The target was the bacterial glycine cleavage system H protein: MSDKKINYASDRKYAESHEWVKMEGDLAVIGISDYAQDQLGDVVFVELPAVGTTIEAGKAFGVVESVKAASDVFAPISGKVEAINEKLTTAPETVNKDSLGEGWFIKVRPSNSAEMNKLLDAATYQKKIEAGEIH

The starting antibody Fv, numbered sequentially along each chain, was: VH: QVQLQESGPGLVKPSQTLSLTCSFSGFSLDKPRTGVGWIRQPSGKGLEWLAHIFSLGQILYNPSLKSRLTISKDTSKNQVSLKITSVTAADTAVYFCAHIDRRNGKGGYWGQGTLVTVSS VL: DIQMTQSTSSLSASVGDRVTITCRASQSIKDLLNWYQQKPGKAVKLLIYYASNLESGVPSRFSGSGSGTDYTLTISSLQQEDFATYFCQQLLSFLLTFGQGTKLEIK

Modelled complex:
């Protein structure tokens, strides 16, 4: 097997802009999908908001920069940032190595639980990518 | 257009806190991927990066100095400040602030520097 | 930490000469390298960003090249005002590290 397969983890929800949300207790953990990190290439910089920042669904909360491109990272849900992944400050390549686990970006206390209903499950997200409906 | 100017105390006694201010014009810290960093140069020696603060509030410290450094910004005044606690003679240096603009890879507009001497 | 090495600490040349200054990184830095010019009593100036991009207002006699671990700043025809110390800086790691500098002296 010469090519990497994209992991569409089913234990979380996805935005069309490629952010994932996984609930851990009362907090929503947010990162970017394995597809997104693969498209970006080598990640060299991640800019995240300060703890205590309020984010709003659909608005940028951070930036990911690779050797190829820079992309805004959009909030999949609204809420207050309770934690940031400080490892990404010193080791941004963690996003490439484990975007679904150790490469998480922020943890948020959601302010509007209904916003989760607008997100895609893994199967729908994968189907849209493979059909070329989002990229 | 981009201009930065450092201000500081000139002379600080050992064990005191060194406070520095960077005043800038020609850019704003309200755009992503922009920031201000602090660099120092002891006499006759190379450059040492100290800290950066970015527009979204992310802060990066040199790990060897992190416990003694505090960087902060006042976006309304176009200022960035650095504090270094418990100074010693080893903290004697010229201190520079510099504009970081990662949108196009530019990290290169520096102030002229301010000398800080730590002496009894 | 990524160490940056400028093996030549001082270089003598004449006006009109082609000058090269080299910088080596301890690991690949993927072209995330800047070159700076420092003159006594003056602000440090950015010359080249991301290995090969000329900063606005910098004379075209300056150029940058290289990849991976090995990078070069070139001055194609040295002018009197180019007497200065030149530093490289890597931007791959958050711990931004600099070369030791190469002092360019006019014969």
């Amino acid at each position: 097997m010469s090519d990497k397969k994209i992991n569409y983890a089913s234990d979380r929800k996805y935005a069309e802009s490629h952010e994932w949300v996984k609930m851990e207790g009362d907090l929503a953990v947010i990162g970017i999908s394995d597809y997104a990190q693969d498209q970006l290439g080598d990640v060299v910089f991640v800019e995240l908001p300060a703890v205590g920042t309020t984010i709003e669904a659909g608005k940028a909360f951070g930036v990911v920069e690779s050797v190829k491109a820079a992309s805004d990272v959009f909030a999949p849900i609204s809420g207050k940032v309770e934690a940031i992944n400080e490892k990404l400050t010193t080791a941004p390549e963690t996003v490439n190595k484990d975007s679904l686990g150790e490469g998480w970006f922020i943890k948020v206390r959601p302010s509007n639980s209904a916003e989760m209903n607008k997100l895609l499950d893994a199967a729908t997200y994968q189907k849209k990518i493979e059909a070329g409906e989002i990229h | 257009q981009v201009q930065l100017q450092e201000s500081g105390p000139g002379l600080v006694k050992p064990s005191q806190t060194l406070s520095l201010t960077c005043s800038f014009s020609g850019f704003s810290l309200d755009k992503p991927r922009t920031g201000v960093g602090w660099i120092r140069q002891p006499s006759g020696k190379g450059l040492e990066w100290l800290a950066h603060i970015f527009s979204l509030g992310q802060i990066l410290y040199n790990p060897s100095l992190k416990s003694r450094l505090t960087i902060s910004k006042d976006t309304s005044k176009n200022q960035v400040s650095l504090k270094i606690t418990s100074v010693t003679a080893a903290d004697t240096a010229v201190y520079f602030c510099a504009h970081i603009d990662r949108r196009n890879g530019k990290g290169g507009y520096w102030g002229q520097g301010t000398l800080v001497t730590v002496s009894s | 930490d990524i160490q940056m090495t400028q093996s030549t600490s001082s270089l003598s040349a004449s006006v009109g000469d082609r000058v090269t200054i080299t910088c080596r990184a301890s690991q690949s830095i993927k072209d995330l390298l800047n070159w700076y010019q420092q003159k006594p009593g003056k602000a440090v100036k950015l010359l080249i960003y991301y290995a090969s991009n000329l900063e606005s207002g910098v004379p075209s006699r300056f150029s940058g090249s290289g990849s991976g671990t090995d990078y070069t700043l070139t001055i194609s025809s040295l002018q009197q005002e180019d007497f200065a110390t030149y530093f490289c800086q890597q931007l791959l790691s958050f711990l931004l590290t600099f070369g030791q500098g190469t002092k360019l002296e006019i014969k």

Nothing here was measured at the bench; the structures and the effects on binding were all computed predictions.

Trial 1 changed VH leucine 60 to isoleucine and VH arginine 102 to serine. The leucine had rested against target Thr89, while the arginine, in CDR-H3, lay on target Phe45 and formed a salt bridge with target Glu65. With both substitutions made, the starting baseline remained by far the better predicted binder. The variant could not be placed reliably. Serine lacks arginine's reach and charge, a plausible cause, though either substitution could have been responsible.

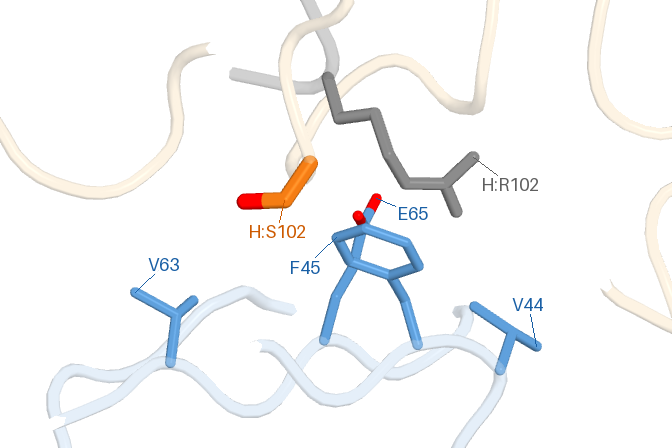
VH arginine 102 to serine, with the old side chain gray, the new one orange, and target Val44, Phe45, Val63 and Glu65 blue. Each close-up shows one of several predicted models, with close polar atoms joined by dashes; some don't hold up in repeat predictions, and the text doesn't count them.

Trial 2 paired VH arginine 102 to asparagine with VL phenylalanine 94 to tryptophan, replacing the partner of target Glu65 and a CDR-L3 ring that touched target Thr90. The pair was expected to weaken the complex. No dependable pose emerged, but asparagine cannot form a salt bridge, and tryptophan may have been too bulky.

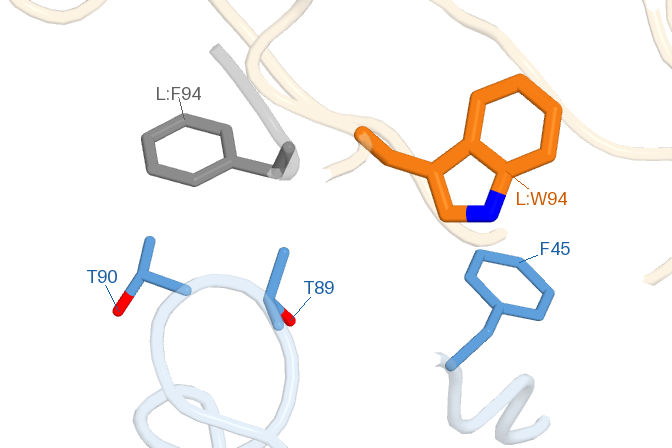
VL phenylalanine 94 to tryptophan, overlaid on the earlier design's pose beside target Phe45, Thr89 and Thr90.

Trial 3 combined VH glutamine 58 to tryptophan with VH arginine 102 to lysine. The glutamine, in CDR-H2, had hydrogen-bonded to target Thr89 and the backbone of target Val46 and Leu48. Once these were applied, modelled contact with the target weakened sharply, leaving the binding geometry uncertain. Tryptophan probably could not reproduce the amide's hydrogen bonds, and lysine kept the charge without arginine's flat packing surface.

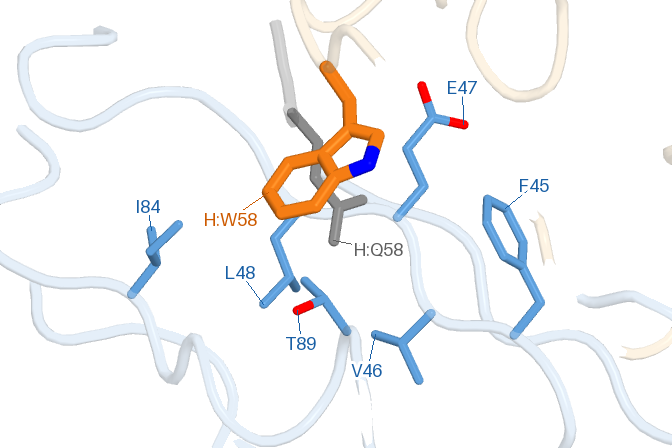
VH glutamine 58 to tryptophan, near target Val46, Leu48 and Thr89.

Trial 4 changed VH lysine 31 to threonine and VH aspartate 101 to glycine. Neither original residue had touched the target consistently. Predicted binding came out far weaker than for the baseline. There was no trustworthy pose, and direct contacts did not explain the loss; altered loop shape was one possibility.

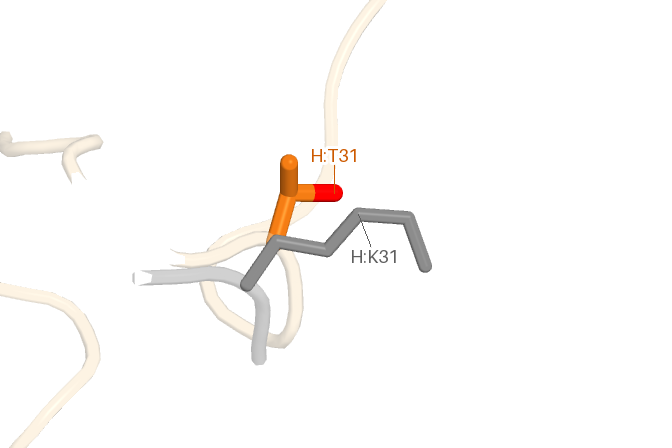
VH lysine 31 to threonine, with no target residue close enough to draw.

Trial 5 introduced VH serine 55 to asparagine and VH arginine 102 to phenylalanine, replacing a hydrogen-bond partner of target Glu47 and the salt-bridge partner of target Glu65. Relative to the baseline, this greatly weakened the computed association. The pose was unresolved. A ring might have packed against target Phe45, but it offered no charge to the nearby glutamate.

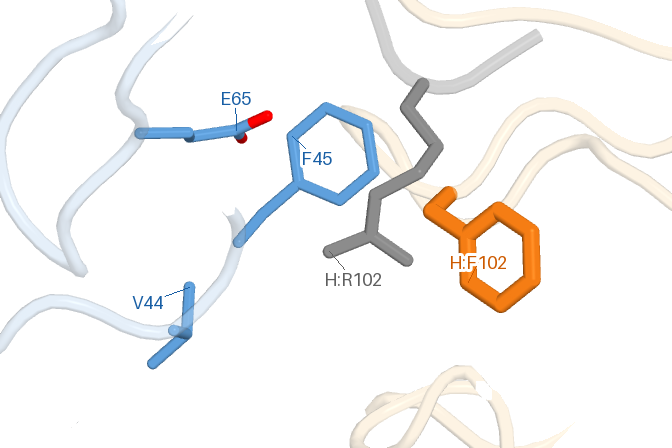
VH arginine 102 to phenylalanine, beside target Val44, Phe45 and Glu65.

Trial 6 took VH arginine 33 to tyrosine and VH leucine 60 to lysine. The CDR-H1 arginine had packed against target Val63 and Ala70, its backbone bonding to target Glu47, and the leucine had touched target Thr89. For this variant, expected binding was much weaker than the baseline's. Without a settled pose, I could only suspect that a rigid ring or a new charge fitted those surfaces poorly.

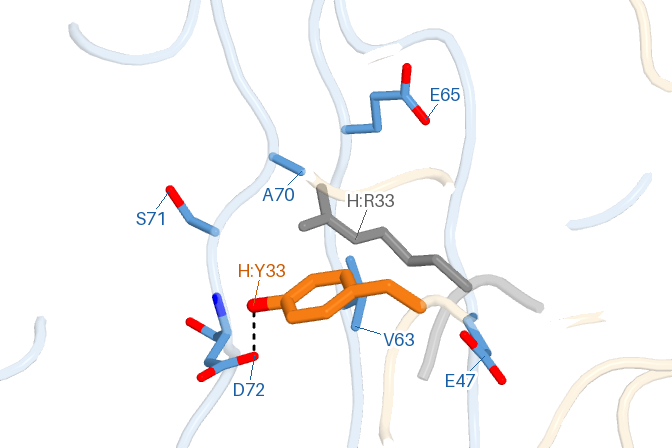
VH arginine 33 to tyrosine, among target Glu47, Val63, Glu65, Ala70 and Asp72.

Trial 7 changed VH proline 32 to leucine and VH leucine 60 to isoleucine. The proline had only grazed target Glu47 and Val63, while the leucine sat on target Thr89. With these in place, the baseline was still the better predicted binder. No reliable placement was found, so the cost could have come from freeing the CDR-H1 backbone, from isoleucine's different branching, or both.

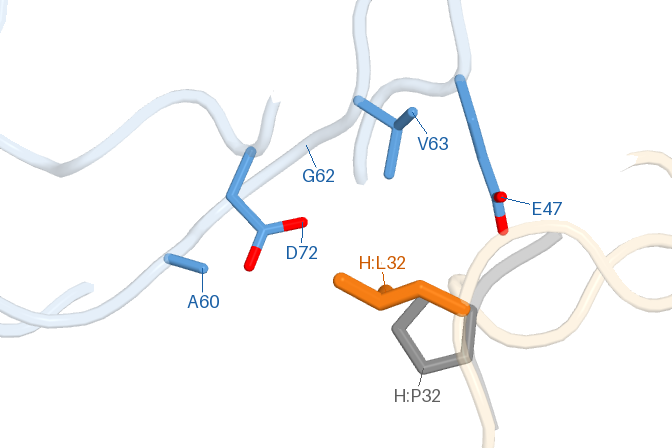
VH proline 32 to leucine, near target Glu47, Ala60, Gly62 and Val63.

Trial 8 made two CDR-L1 substitutions, VL lysine 30 to serine and VL leucine 32 to tyrosine. The lysine had formed a salt bridge with target Asp42 and touched target Val67; the leucine had leaned on target Val44. Together they were expected to strengthen the complex, and the variant became the baseline. VL Ser30 merely brushed target Val67, but VL Tyr32 took over from VL Tyr50 in hydrogen-bonding to target Glu65. VH Arg33 also gained a salt bridge to that glutamate, and VH Pro32 settled onto target Val63. Better engagement of the glutamate may have outweighed the lost salt bridge.

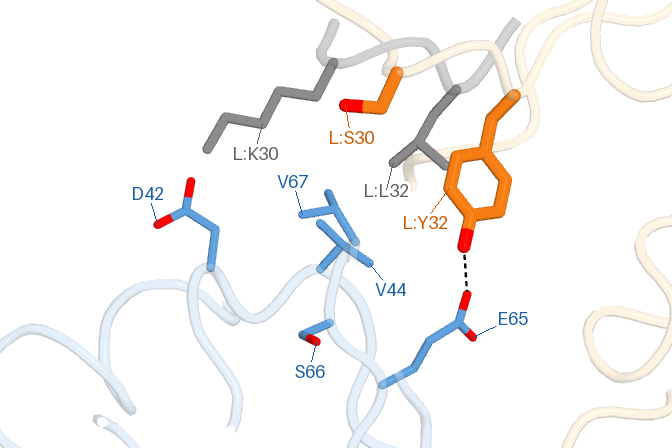
VL leucine 32 to tyrosine and VL lysine 30 to serine, with target Asp42, Val44, Glu65 and Val67.

Trial 9 changed VL tyrosine 32 to glycine and VL phenylalanine 94 to glutamate. The tyrosine had bonded to target Glu65, and the phenylalanine now lay against target Phe45 and Thr89. When both were applied, predicted contact weakened severely, and no clear pose remained. Removing both rings and adding negative charge near an acidic target probably contributed.

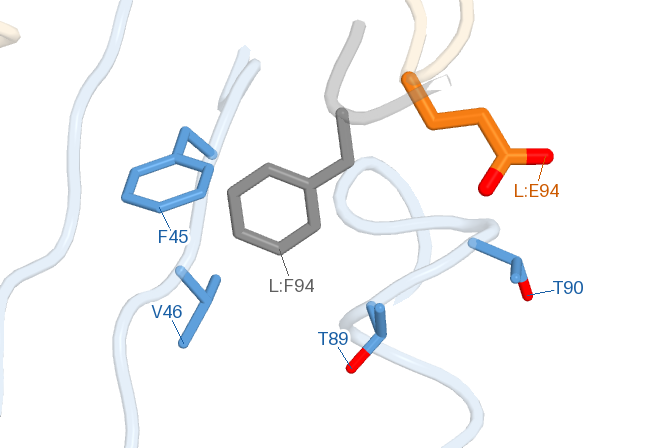
VL phenylalanine 94 to glutamate, beside target Phe45, Val46, Thr89 and Thr90.

Trial 10 combined VH arginine 33 to glycine with VH leucine 60 to valine. The arginine's side chain had reached target Val63, Ala70 and Glu65, and the leucine's had reached target Thr89. Modelled binding came out weaker than for the baseline. Glycine kept the backbone bond to target Glu47, and valine still touched target Thr89. VH Arg103 gained a salt bridge with target Asp72, and VL Tyr32 packed against target Val44 and Glu65, apparently too little to replace the missing side chain.

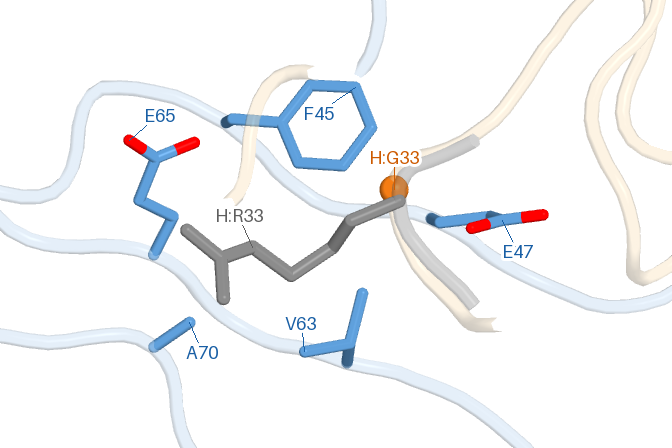
VH arginine 33 to glycine, with target Glu47, Val63, Glu65 and Ala70.

Trial 11 paired VH proline 32 to leucine with VH serine 55 to glycine. The proline had rested on target Val63, and the serine by now scarcely reached target Glu47. Relative to the baseline, the pair greatly strengthened the predicted association and was carried forward. VH Leu32 spread across target Glu47, Ala60, Phe61, Gly62 and Val63. VH Arg33 switched its salt bridge from target Glu65 to Asp72, while VH Leu56 left target Glu47 to pack against target Pro49 and bond backbone to backbone with target Ala50. Leucine plausibly covered a largely nonpolar patch while glycine let CDR-H2 adjust. Since the same leucine appeared in the losing trial 7, its value seemed to depend on the accompanying substitutions.

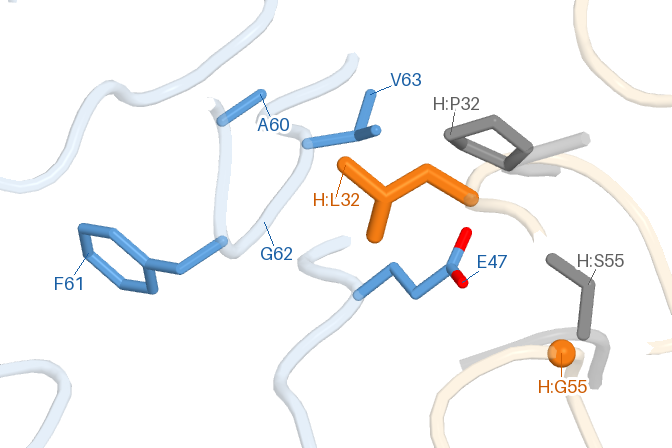
VH proline 32 to leucine and VH serine 55 to glycine, with target Glu47, Ala60, Phe61, Gly62 and Val63.

Trial 12 changed VH arginine 33 to glycine and VH leucine 60 to isoleucine. The arginine had engaged target Glu47, Val63, Ala70 and Asp72, and the leucine covered target Phe45 and Thr89. For this variant, expected binding was far weaker than the baseline's. These positions kept only the backbone bond to target Glu47 and the packing against target Thr89. VH Arg103 picked up target Asp72 and VL Phe94 picked up target Phe45, but they seemingly could not make up for the lost contacts.

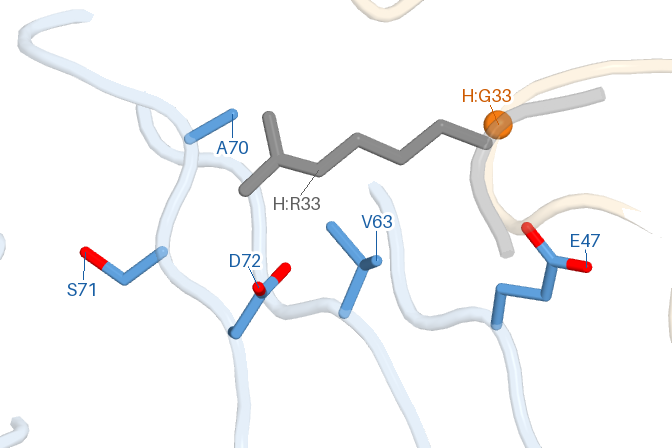
VH arginine 33 to glycine, near target Glu47, Val63, Ala70 and Asp72.

Trial 13 took VH leucine 32 to phenylalanine and VH phenylalanine 54 to serine. The leucine had covered target Glu47 and Ala60 through Val63, and the original ring lay against target Phe45 and Glu47. With both made, the baseline was predicted to be much the better binder. VH Phe32 missed target Glu47 and Phe61. VH Ser54 hydrogen-bonded to target Glu47, but both it and VH Leu60 lost target Phe45, and VH Arg33 swung from target Asp72 back to Glu65. Poorer hydrophobic packing was the likely cause.

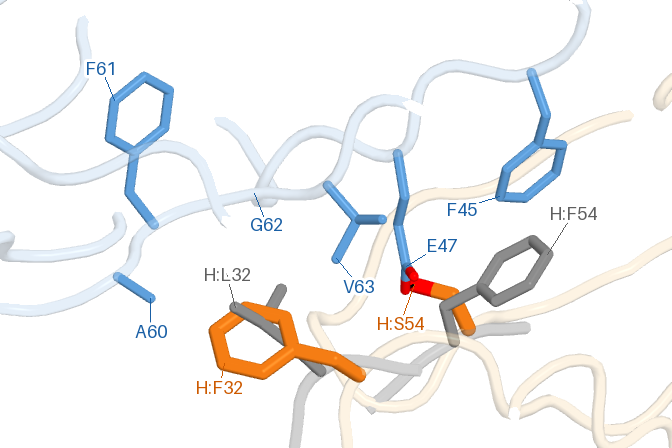
VH leucine 32 to phenylalanine and VH phenylalanine 54 to serine, with target Phe45, Glu47, Phe61 and Val63.

Trial 14 changed VH asparagine 104 to serine in CDR-H3 and VL glutamate 55 to glutamine in CDR-L2. Neither residue had made lasting contact with the target. The pair was expected to strengthen the complex and joined the baseline. The new residues made no lasting contact either, but VH Arg103 now packed against target Glu65 and bonded to the backbone of target Ser66. The benefit was presumably indirect, through a shift in CDR-H3 or reduced negative charge.

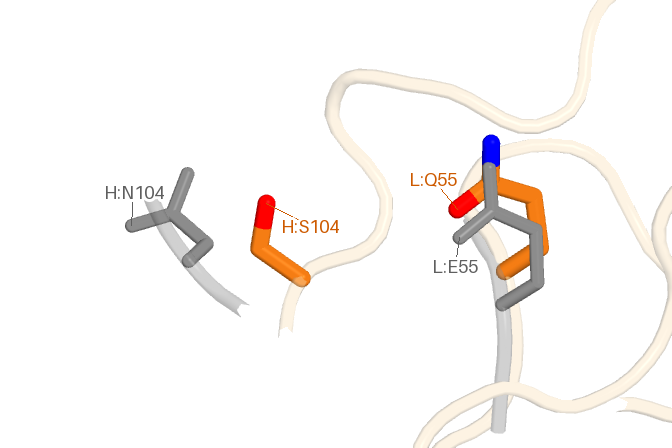
VH asparagine 104 to serine and VL glutamate 55 to glutamine, with no target residue near enough to show.

That variant was the best overall, with predicted binding far stronger than at the start. It carried VH Leu32, Gly55 and Ser104, plus VL Ser30, Tyr32 and Gln55: VH: QVQLQESGPGLVKPSQTLSLTCSFSGFSLDKLRTGVGWIRQPSGKGLEWLAHIFGLGQILYNPSLKSRLTISKDTSKNQVSLKITSVTAADTAVYFCAHIDRRSGKGGYWGQGTLVTVSS VL: DIQMTQSTSSLSASVGDRVTITCRASQSISDYLNWYQQKPGKAVKLLIYYASNLQSGVPSRFSGSGSGTDYTLTISSLQQEDFATYFCQQLLSFLLTFGQGTKLEIK

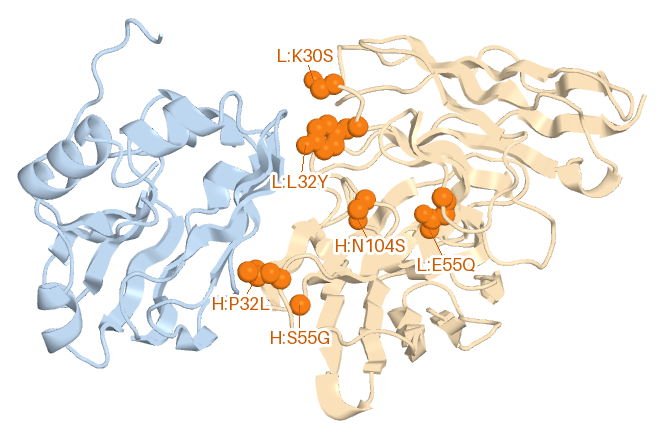
The whole final complex, with the target pale blue, the binder pale orange, and side chains that differ from the start as orange spheres.

The predictions favored hydrophobic cover for the target's exposed strands and neighboring surface: VH Leu32 over target Ala60 through Val63, VH Phe54 and Leu60 on target Phe45, VH Leu56 on target Pro49, VL Leu92 on target Val44, and VL Phe94 on target Thr89 and Thr90. They also favored long, positive side chains at the acidic residues, with VH Arg33 at target Asp72 and VH Arg102 and Arg103 at target Glu65, supported by a hydrogen bond from VL Tyr32. VH Gln58 supplied an amide for the target backbone at Leu48.

The models disfavored variants that replaced VH Arg33, Leu60 or Arg102, swapped interface rings for small or acidic residues, or put bulky aromatics at VH 32 or 58. Positions without steady contacts mattered too, in both directions. Because every substitution was tested with a partner, these preferences for individual positions remained inferences.